A strand-rich surface poses a chemical problem for a helical binder. Its side chains mix hydrocarbon with hydroxyl groups, so the binder must cover nonpolar patches without depriving polar atoms of hydrogen-bonding partners. The surface here belonged to a lipoprotein SmpA/OmlA domain-containing protein from Gammaproteobacteria, and the binder was a 75-residue miniprotein that met it with two helices.

Target sequence: MKFTWMFAALLTLSACTYTSNMNVGTNFSSEQAAKIIKGKTTEAELVGLLGQPQIKTVINETDVKWVYSYTEGSASAQAFTMKTTSDFTTHILDILLRNGVVLNYAETHTPTNMTISTQSSVQ

Starting binder sequence: GEMEELEEKFIKEIIKLQKKLKKAVKARDPNEIRRIQKKIVNAAFNFPIQLQTFIVERRAARAADDDDDDDDDDG

Structure prediction before any mutation:
Amino acid sequence: MKFTWMFAALLTLSACTYTSNMNVGTNFSSEQAAKIIKGKTTEAELVGLLGQPQIKTVINETDVKWVYSYTEGSASAQAFTMKTTSDFTTHILDILLRNGVVLNYAETHTPTNMTISTQSSVQ
Amino acid sequence: GEMEELEEKFIKEIIKLQKKLKKAVKARDPNEIRRIQKKIVNAAFNFPIQLQTFIVERRAARAADDDDDDDDDDG
């Protein structure tokens, strides 16, 4: 029954992958960001809409920068191939406030995708 | 740069764990295999989290670069 044994061995190999997903940070959607009104949306309205930012930076007497960010994706480790994958995207929403009111904002997405395999050909 | 250094540390950590995983596979130790796989995935999570922190701090610091304009040669 060598064909049955070969199929059982192949199924065992595929079962040796460990995968996990993550979502870390202060999630925001593009729909939530679209509700921001330049020149009108206040700090209190931002907190009600998006929650607390990851960081607040004072620029000067009137201007403050708020940054919202979150990272989502997955990672896996394959036992027999020694292959590790990391497939993530970082979402960033920068907000410039003047006197407690949104002056401008920008949303960016930064992918971080890596595959790491241990391949030694030292003979 | 700091991003390249962070990436190099991450890659070195993954390769180190992959070597341990290879030993656990040769030993046919399923509990050790799963334990090391979890360590690999946790390390793979920590890299994008550290990168996120670095990116956010750089975004905040870009506004502070305007302080370099106080290089007035009059004084």

All structures and binding effects were computational predictions, and nothing was measured experimentally. A script chose replacements in the binder, and each variant was compared with the template, the best design up to that point.

## Variant 1: K38E

Binder K38, in helix 2, lay against target Y18. Reversing its charge with K38E left the ranking essentially unchanged. Glutamate rested on the same tyrosine, which suggested that the contact relied on the methylene groups common to both side chains.

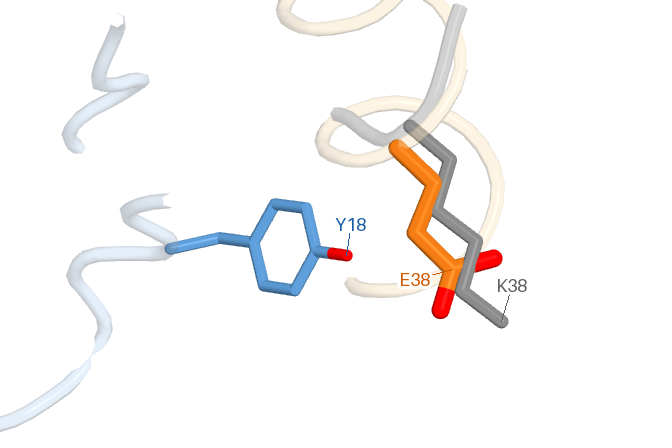
K38E beside target Y18, with the old side chain gray, the new one orange and target residues blue. These views use one predicted model apiece and draw its polar contacts as dashes; the description keeps to bonds found in a majority of the models.

## Variant 2: I15L

I15L altered a helix 1 residue that only grazed target I116. The calculation favored neither isomer. Leucine made fuller contact with I116, but this was apparently too small a gain to matter, and the starting design remained the template.

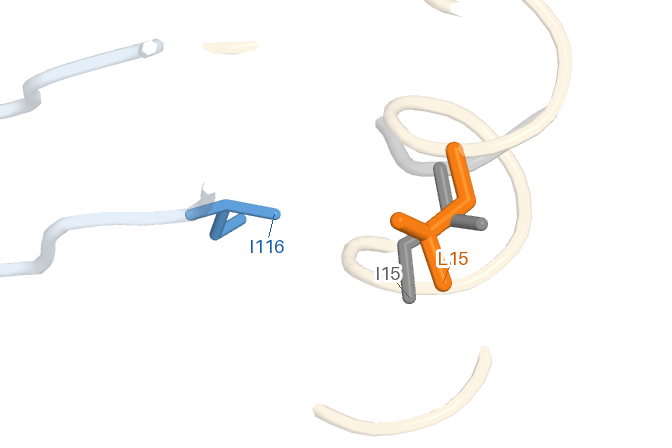
I15L with target I116.

## Variant 3: V41S/A44S

In helix 2, binder V41 sat against target Y18, A75 and S76, while A44 lightly touched target A75, S86 and F88. The double replacement V41S/A44S ranked worse. S41 gained a hydrogen bond to target S20 but left A75 and S76, and S44 remained marginal. The new bond may not have repaid the lost packing and the cost of taking hydroxyls out of water, although the two replacements were not separated.

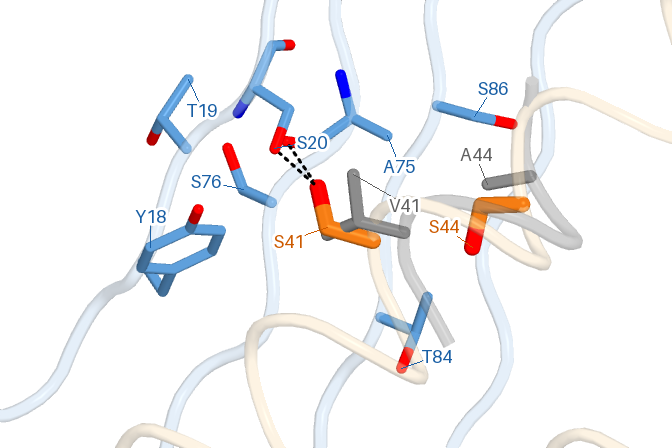
V41S/A44S near target Y18, S20, A75, S76 and S86.

## Variant 4: L21M

Binder L21, in helix 1, covered target A79 and M82. L21M was predicted to be tolerated, though not advantageous, and was not kept. Methionine reached both residues, so this patch seemed to accept either a branched or a linear nonpolar chain.

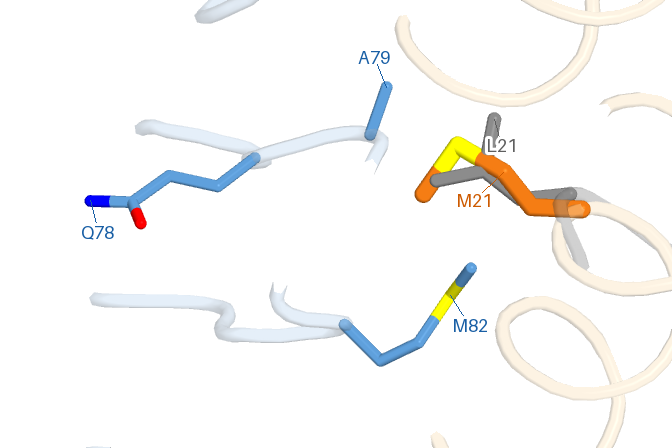
L21M beside target Q78, A79 and M82.

## Variant 5: Q37K

Q37K replaced a helix 2 glutamine that hydrogen-bonded to the backbone of target C16 and A77 and packed against target Y18 and A77. The variant was inferior by the score. Lysine kept the packing and bonded to the backbone of target A15 and C16, but lost the bond to A77. An amide can both donate and accept hydrogen bonds, whereas lysine only donates, so glutamine was probably better suited to bridging these two stretches of chain.

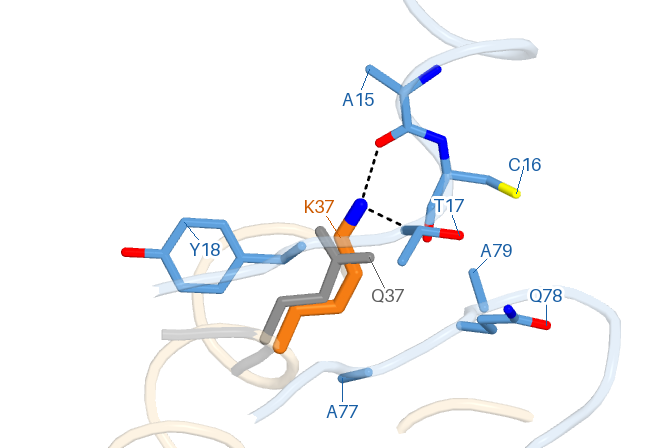
Q37K among target A15, C16, Y18 and A77.

## Variant 6: I33V

Binder I33, in helix 2, made only glancing contact with target A79. Trimming it by one carbon, I33V, made no appreciable difference to the score. Valine was equally peripheral, and the template stayed as it was.

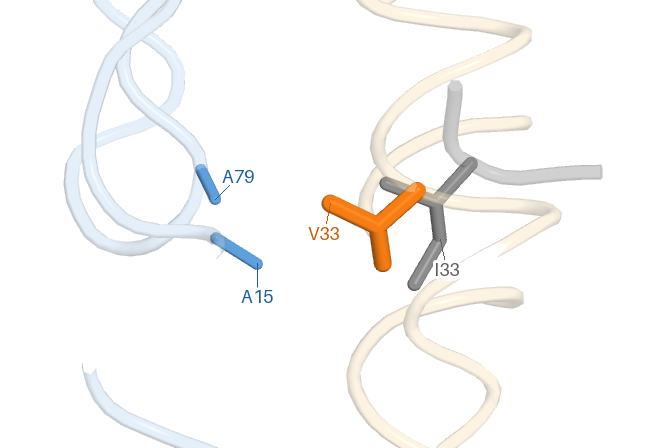
I33V near target A15 and A79.

## Variant 7: E7R/P48G

Binder E7, in helix 1, leaned on target M114, and P48, in helix 2, on target M22 and F88. E7R/P48G was predicted to strengthen binding and became the template. Both new residues touched those partners only faintly, so their own contacts did not explain the gain. Nearby, binder Q52 exchanged its bond to the side chain of target S69 for one to that residue's backbone, and began to pack against target T71. Proline lacks a backbone NH and strains a helix, so its removal may have let helix 2 settle, but a contribution from R7 could not be excluded.

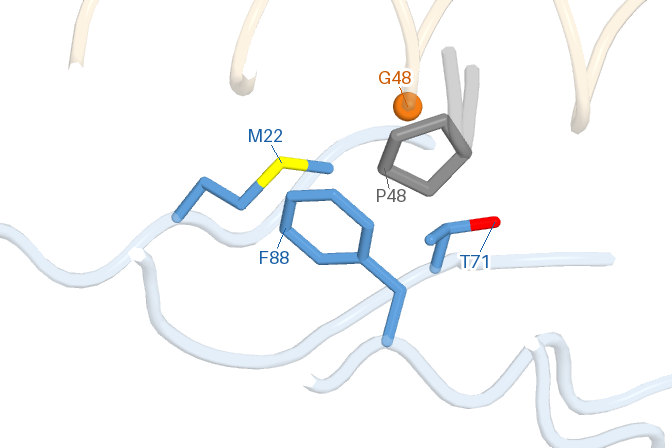
P48G beside target M22, T71 and F88.

## Variant 8: R34L

In the new template, binder R34 of helix 2 only brushed target Y18. R34L ranked level with that template and was set aside. Leucine lay more fully against the ring, yet extra nonpolar contact at this edge appeared to be worth little.

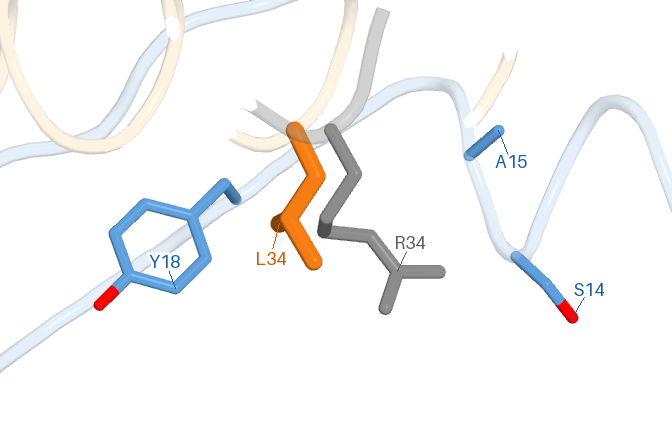
R34L near target S14, A15 and Y18.

## Variant 9: K22S

K22S shortened a helix 1 lysine that rested on target M82. Predicted binding was scarcely affected. Serine still contacted M82, which implied that the long chain and positive charge were dispensable.

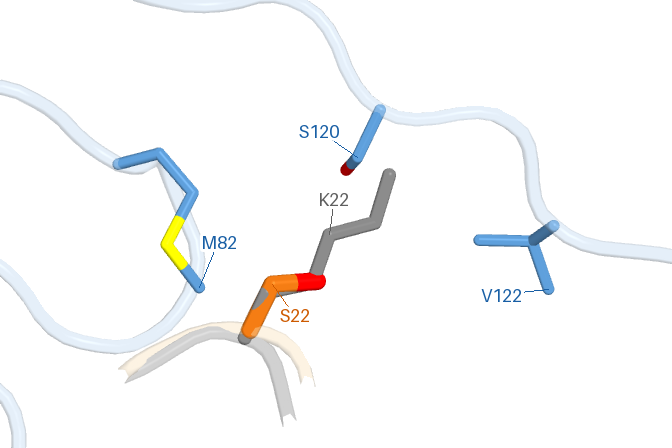
K22S with target M82, S120 and V122.

## Variant 10: Q18Y/L51A

Binder Q18, in helix 1, hydrogen-bonded to target T84 and to the backbone of target M82 and I116, and also touched T118. Binder L51, in helix 2, packed against target T112. The calculation disfavored Q18Y/L51A. The tyrosine bonded to the same three residues, but A51 had no lasting contact, and binder I14 and V25 lost target T84 and M82, respectively. The bulky ring may have disturbed its neighbors, or the missing leucine may have been responsible.

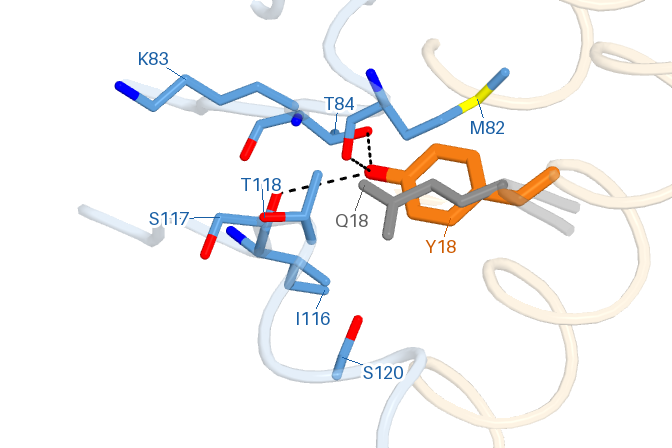
Q18Y among target M82, T84, I116 and T118.

## Variant 11: I15L

I15L was applied again, now to the E7R/P48G template, in which binder I15 still only skimmed target I116. The two designs ranked about equally. Leucine again made closer contact with I116, so in both backgrounds added contact here brought no evident benefit.

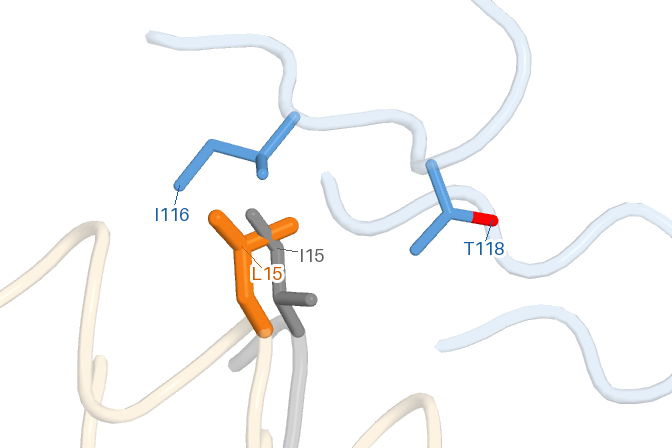
I15L near target I116 and T118.

## Variant 12: F10M/I14F

On successive turns of helix 1, binder F10 covered target M114 and I116, and I14 covered target T84 and I116. F10M/I14F was predicted to weaken binding greatly. M10 retained only M114, while F14 contacted M114 and I116 but not T84. Binder Q18 also lost its bond to target T84 and its contact with T118. The pair remained nonpolar, so the likely fault was shape, with the ring moved one turn along the helix.

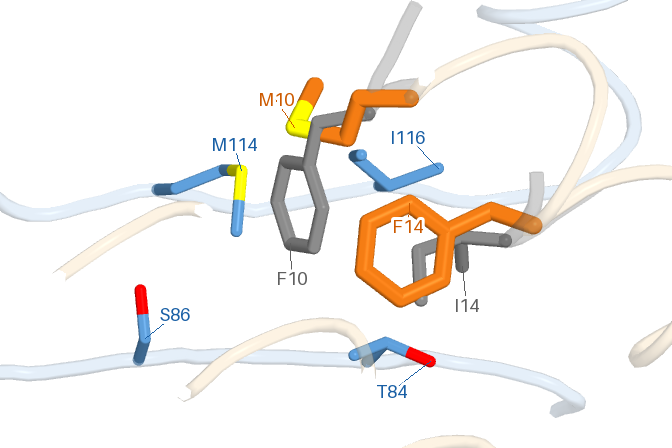
F10M/I14F against target T84, S86, M114 and I116.

## Variant 13: R34T/Q37D

In helix 2, binder R34 was in slight contact with target Y18, and Q37 bonded to the backbone of target A15, C16 and A77. R34T/Q37D ranked far worse. T34 had no stable partner, and D37 kept the packing on target Y18 and A77 but none of the hydrogen bonds. Aspartate is shorter than glutamine and, when charged, cannot donate to backbone carbonyls. Given the results with R34L and Q37K, position 37 was the likelier cause, though Q37D was not tested alone.

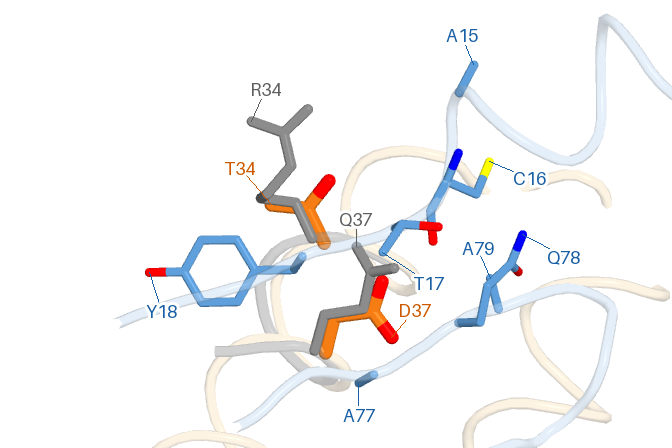
R34T/Q37D near target A15, C16, Y18 and A77.

## Variant 14: A60G/D67N

Binder A60, late in helix 2, touched target I55, whereas D67, in the acidic tail, had no consistent partner. A60G/D67N was neutral by the score. G60 traded that packing for a backbone hydrogen bond to target T57, and N67 stayed unengaged. The loss and gain may have offset one another.

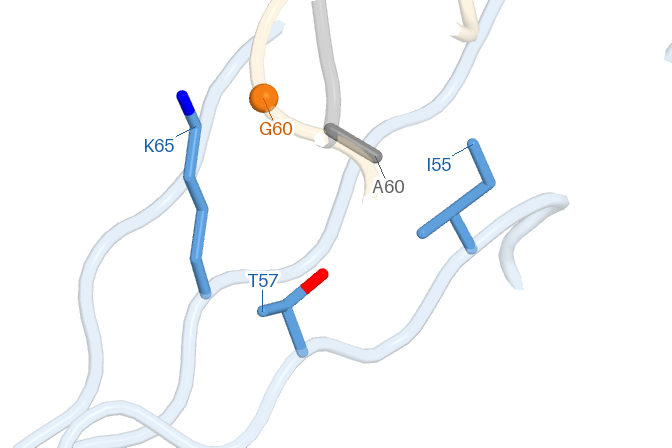
A60G beside target I55, T57 and K65.

## Variant 15: E57I/D67F

E57I/D67F made two acidic binder residues nonpolar: E57 of helix 2, which grazed target I55, and the unengaged D67. Neither design was clearly superior by the score. I57 stayed marginal, but F67 lay across target D94, I95, L96, N104 and Y105. Pinning down a probably flexible tail costs entropy, which could be why so broad a contact brought no predicted gain.

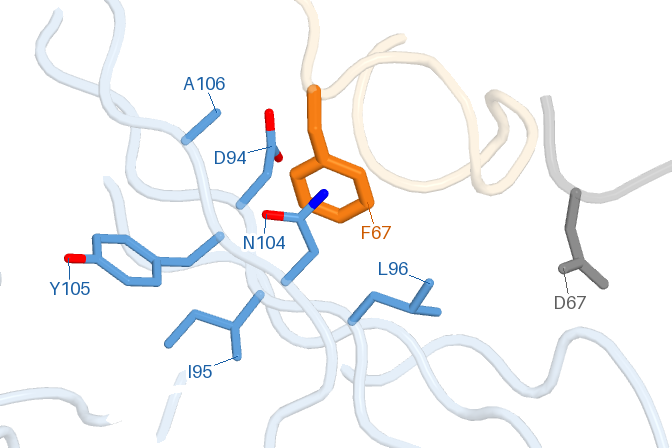
D67F near target D94, I95, L96, N104 and Y105, with the old binder laid onto the new pose.

## Variant 16: F10Y/I40F

Binder F10, in helix 1, packed against target M114 and I116, and I40, in helix 2, against target A77 and T84. Enlarging both with F10Y/I40F was predicted to be severely damaging. Each new residue kept the same partners, but binder Q18 lost its bond to target T84. Crowding near T84 or an unsatisfied tyrosine hydroxyl might have been to blame, though the contacts alone did not explain so large a penalty.

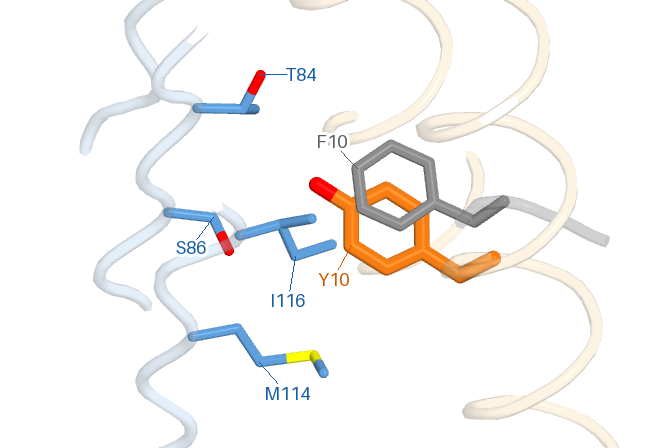
F10Y with target T84, S86, M114 and I116.

## Variant 17: D67A

D67A removed a carboxylate from the binder's tail that made no persistent target contact. The ranking hardly moved. Alanine touched target I59, but like the variants carrying asparagine or phenylalanine here, this one did not displace the template.

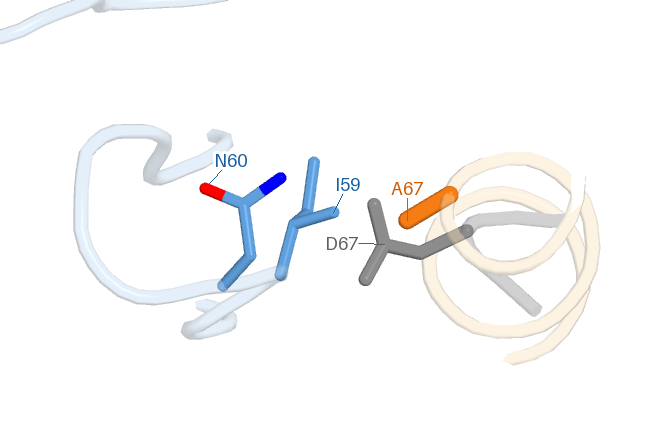
D67A near target I59 and N60.

## Variant 18: I14F/Q18Y

In helix 1, binder I14 packed against target T84 and I116, while Q18 linked target M82, T84 and I116 through hydrogen bonds. I14F/Q18Y was strongly disfavored by the calculation. The binder shifted on the target, and although Y18 of the binder made extensive contacts, F14 kept only I116. Binder F10 lost target M114 and I116, and L21 lost target A79. Two adjacent rings probably pushed the helix out of place. Both variants containing I14F had ranked far worse, which implicated that replacement without isolating it.

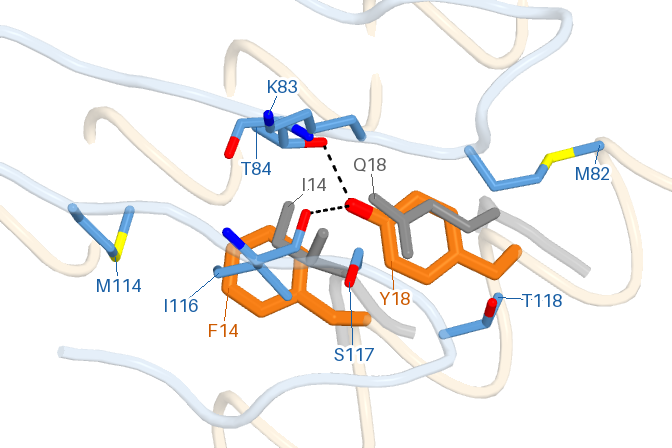
I14F/Q18Y among target M82, T84, M114, I116 and T118.

## Variant 19: I55R

Binder I55, in helix 2, fell just short of firm contact with target T90 and I92. I55R was superior by the score and was adopted. Arginine hydrogen-bonded to target T90 and T112 and packed against T90 and T110. Binder F47 also regained target T112, and Q52 engaged target S69 more fully. A long chain ending in several hydrogen-bond donors probably suited this threonine cluster, whose methyl and hydroxyl groups offered both kinds of interaction.

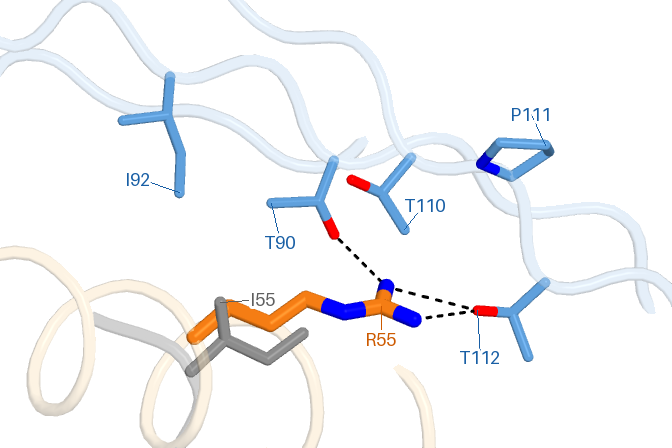
I55R among target T90, I92, T110 and T112.

## What the predictions favored

The best design overall was E7R/P48G/I55R. It ranked far better than the starting design, and its interface was modelled with confidence.

Final binder sequence: GEMEELREKFIKEIIKLQKKLKKAVKARDPNEIRRIQKKIVNAAFNFGIQLQTFRVERRAARAADDDDDDDDDDG

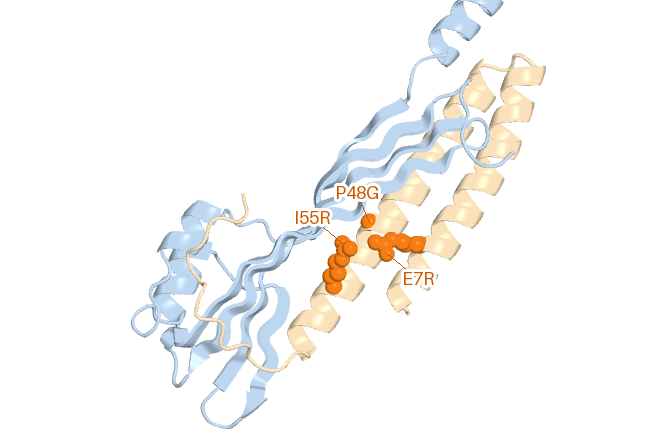
The final complex, with the target pale blue, the binder pale orange and the side chains that differ from the start as orange spheres.

The predictions favored nonpolar side chains of closely matched size. Binder F10 and I14 covered the region of target M114, I116 and T84, while I40 and V41 covered target Y18 and A75 to A77. The evidence for these four came from paired replacements. Binder L21, V25 and F45 completed the packing on target A79, F80, M82, M22 and F88, and of these only L21 was varied, accepting methionine.

At polar sites, the calculation favored long side chains able to make several hydrogen bonds. Glutamine at binder positions 18 and 37 tied into the target backbone, and arginine at 55 matched the threonine cluster. Binder Q52 and R59 were never replaced, but Q52 bonded to target Q54, S69 and T71, and R59 to target K65 and T108. Arginine at 7 and glycine at 48 were favored as a pair. Binder positions 15, 22, 33, 34, 38, 57, 60 and 67 allowed some substitution with little predicted effect.

On this evidence, the changes to avoid were lysine or aspartate at binder position 37, serines together at 41 and 44, and combinations that brought new aromatic rings to 14, 18 or 40 or altered the phenylalanine at 10.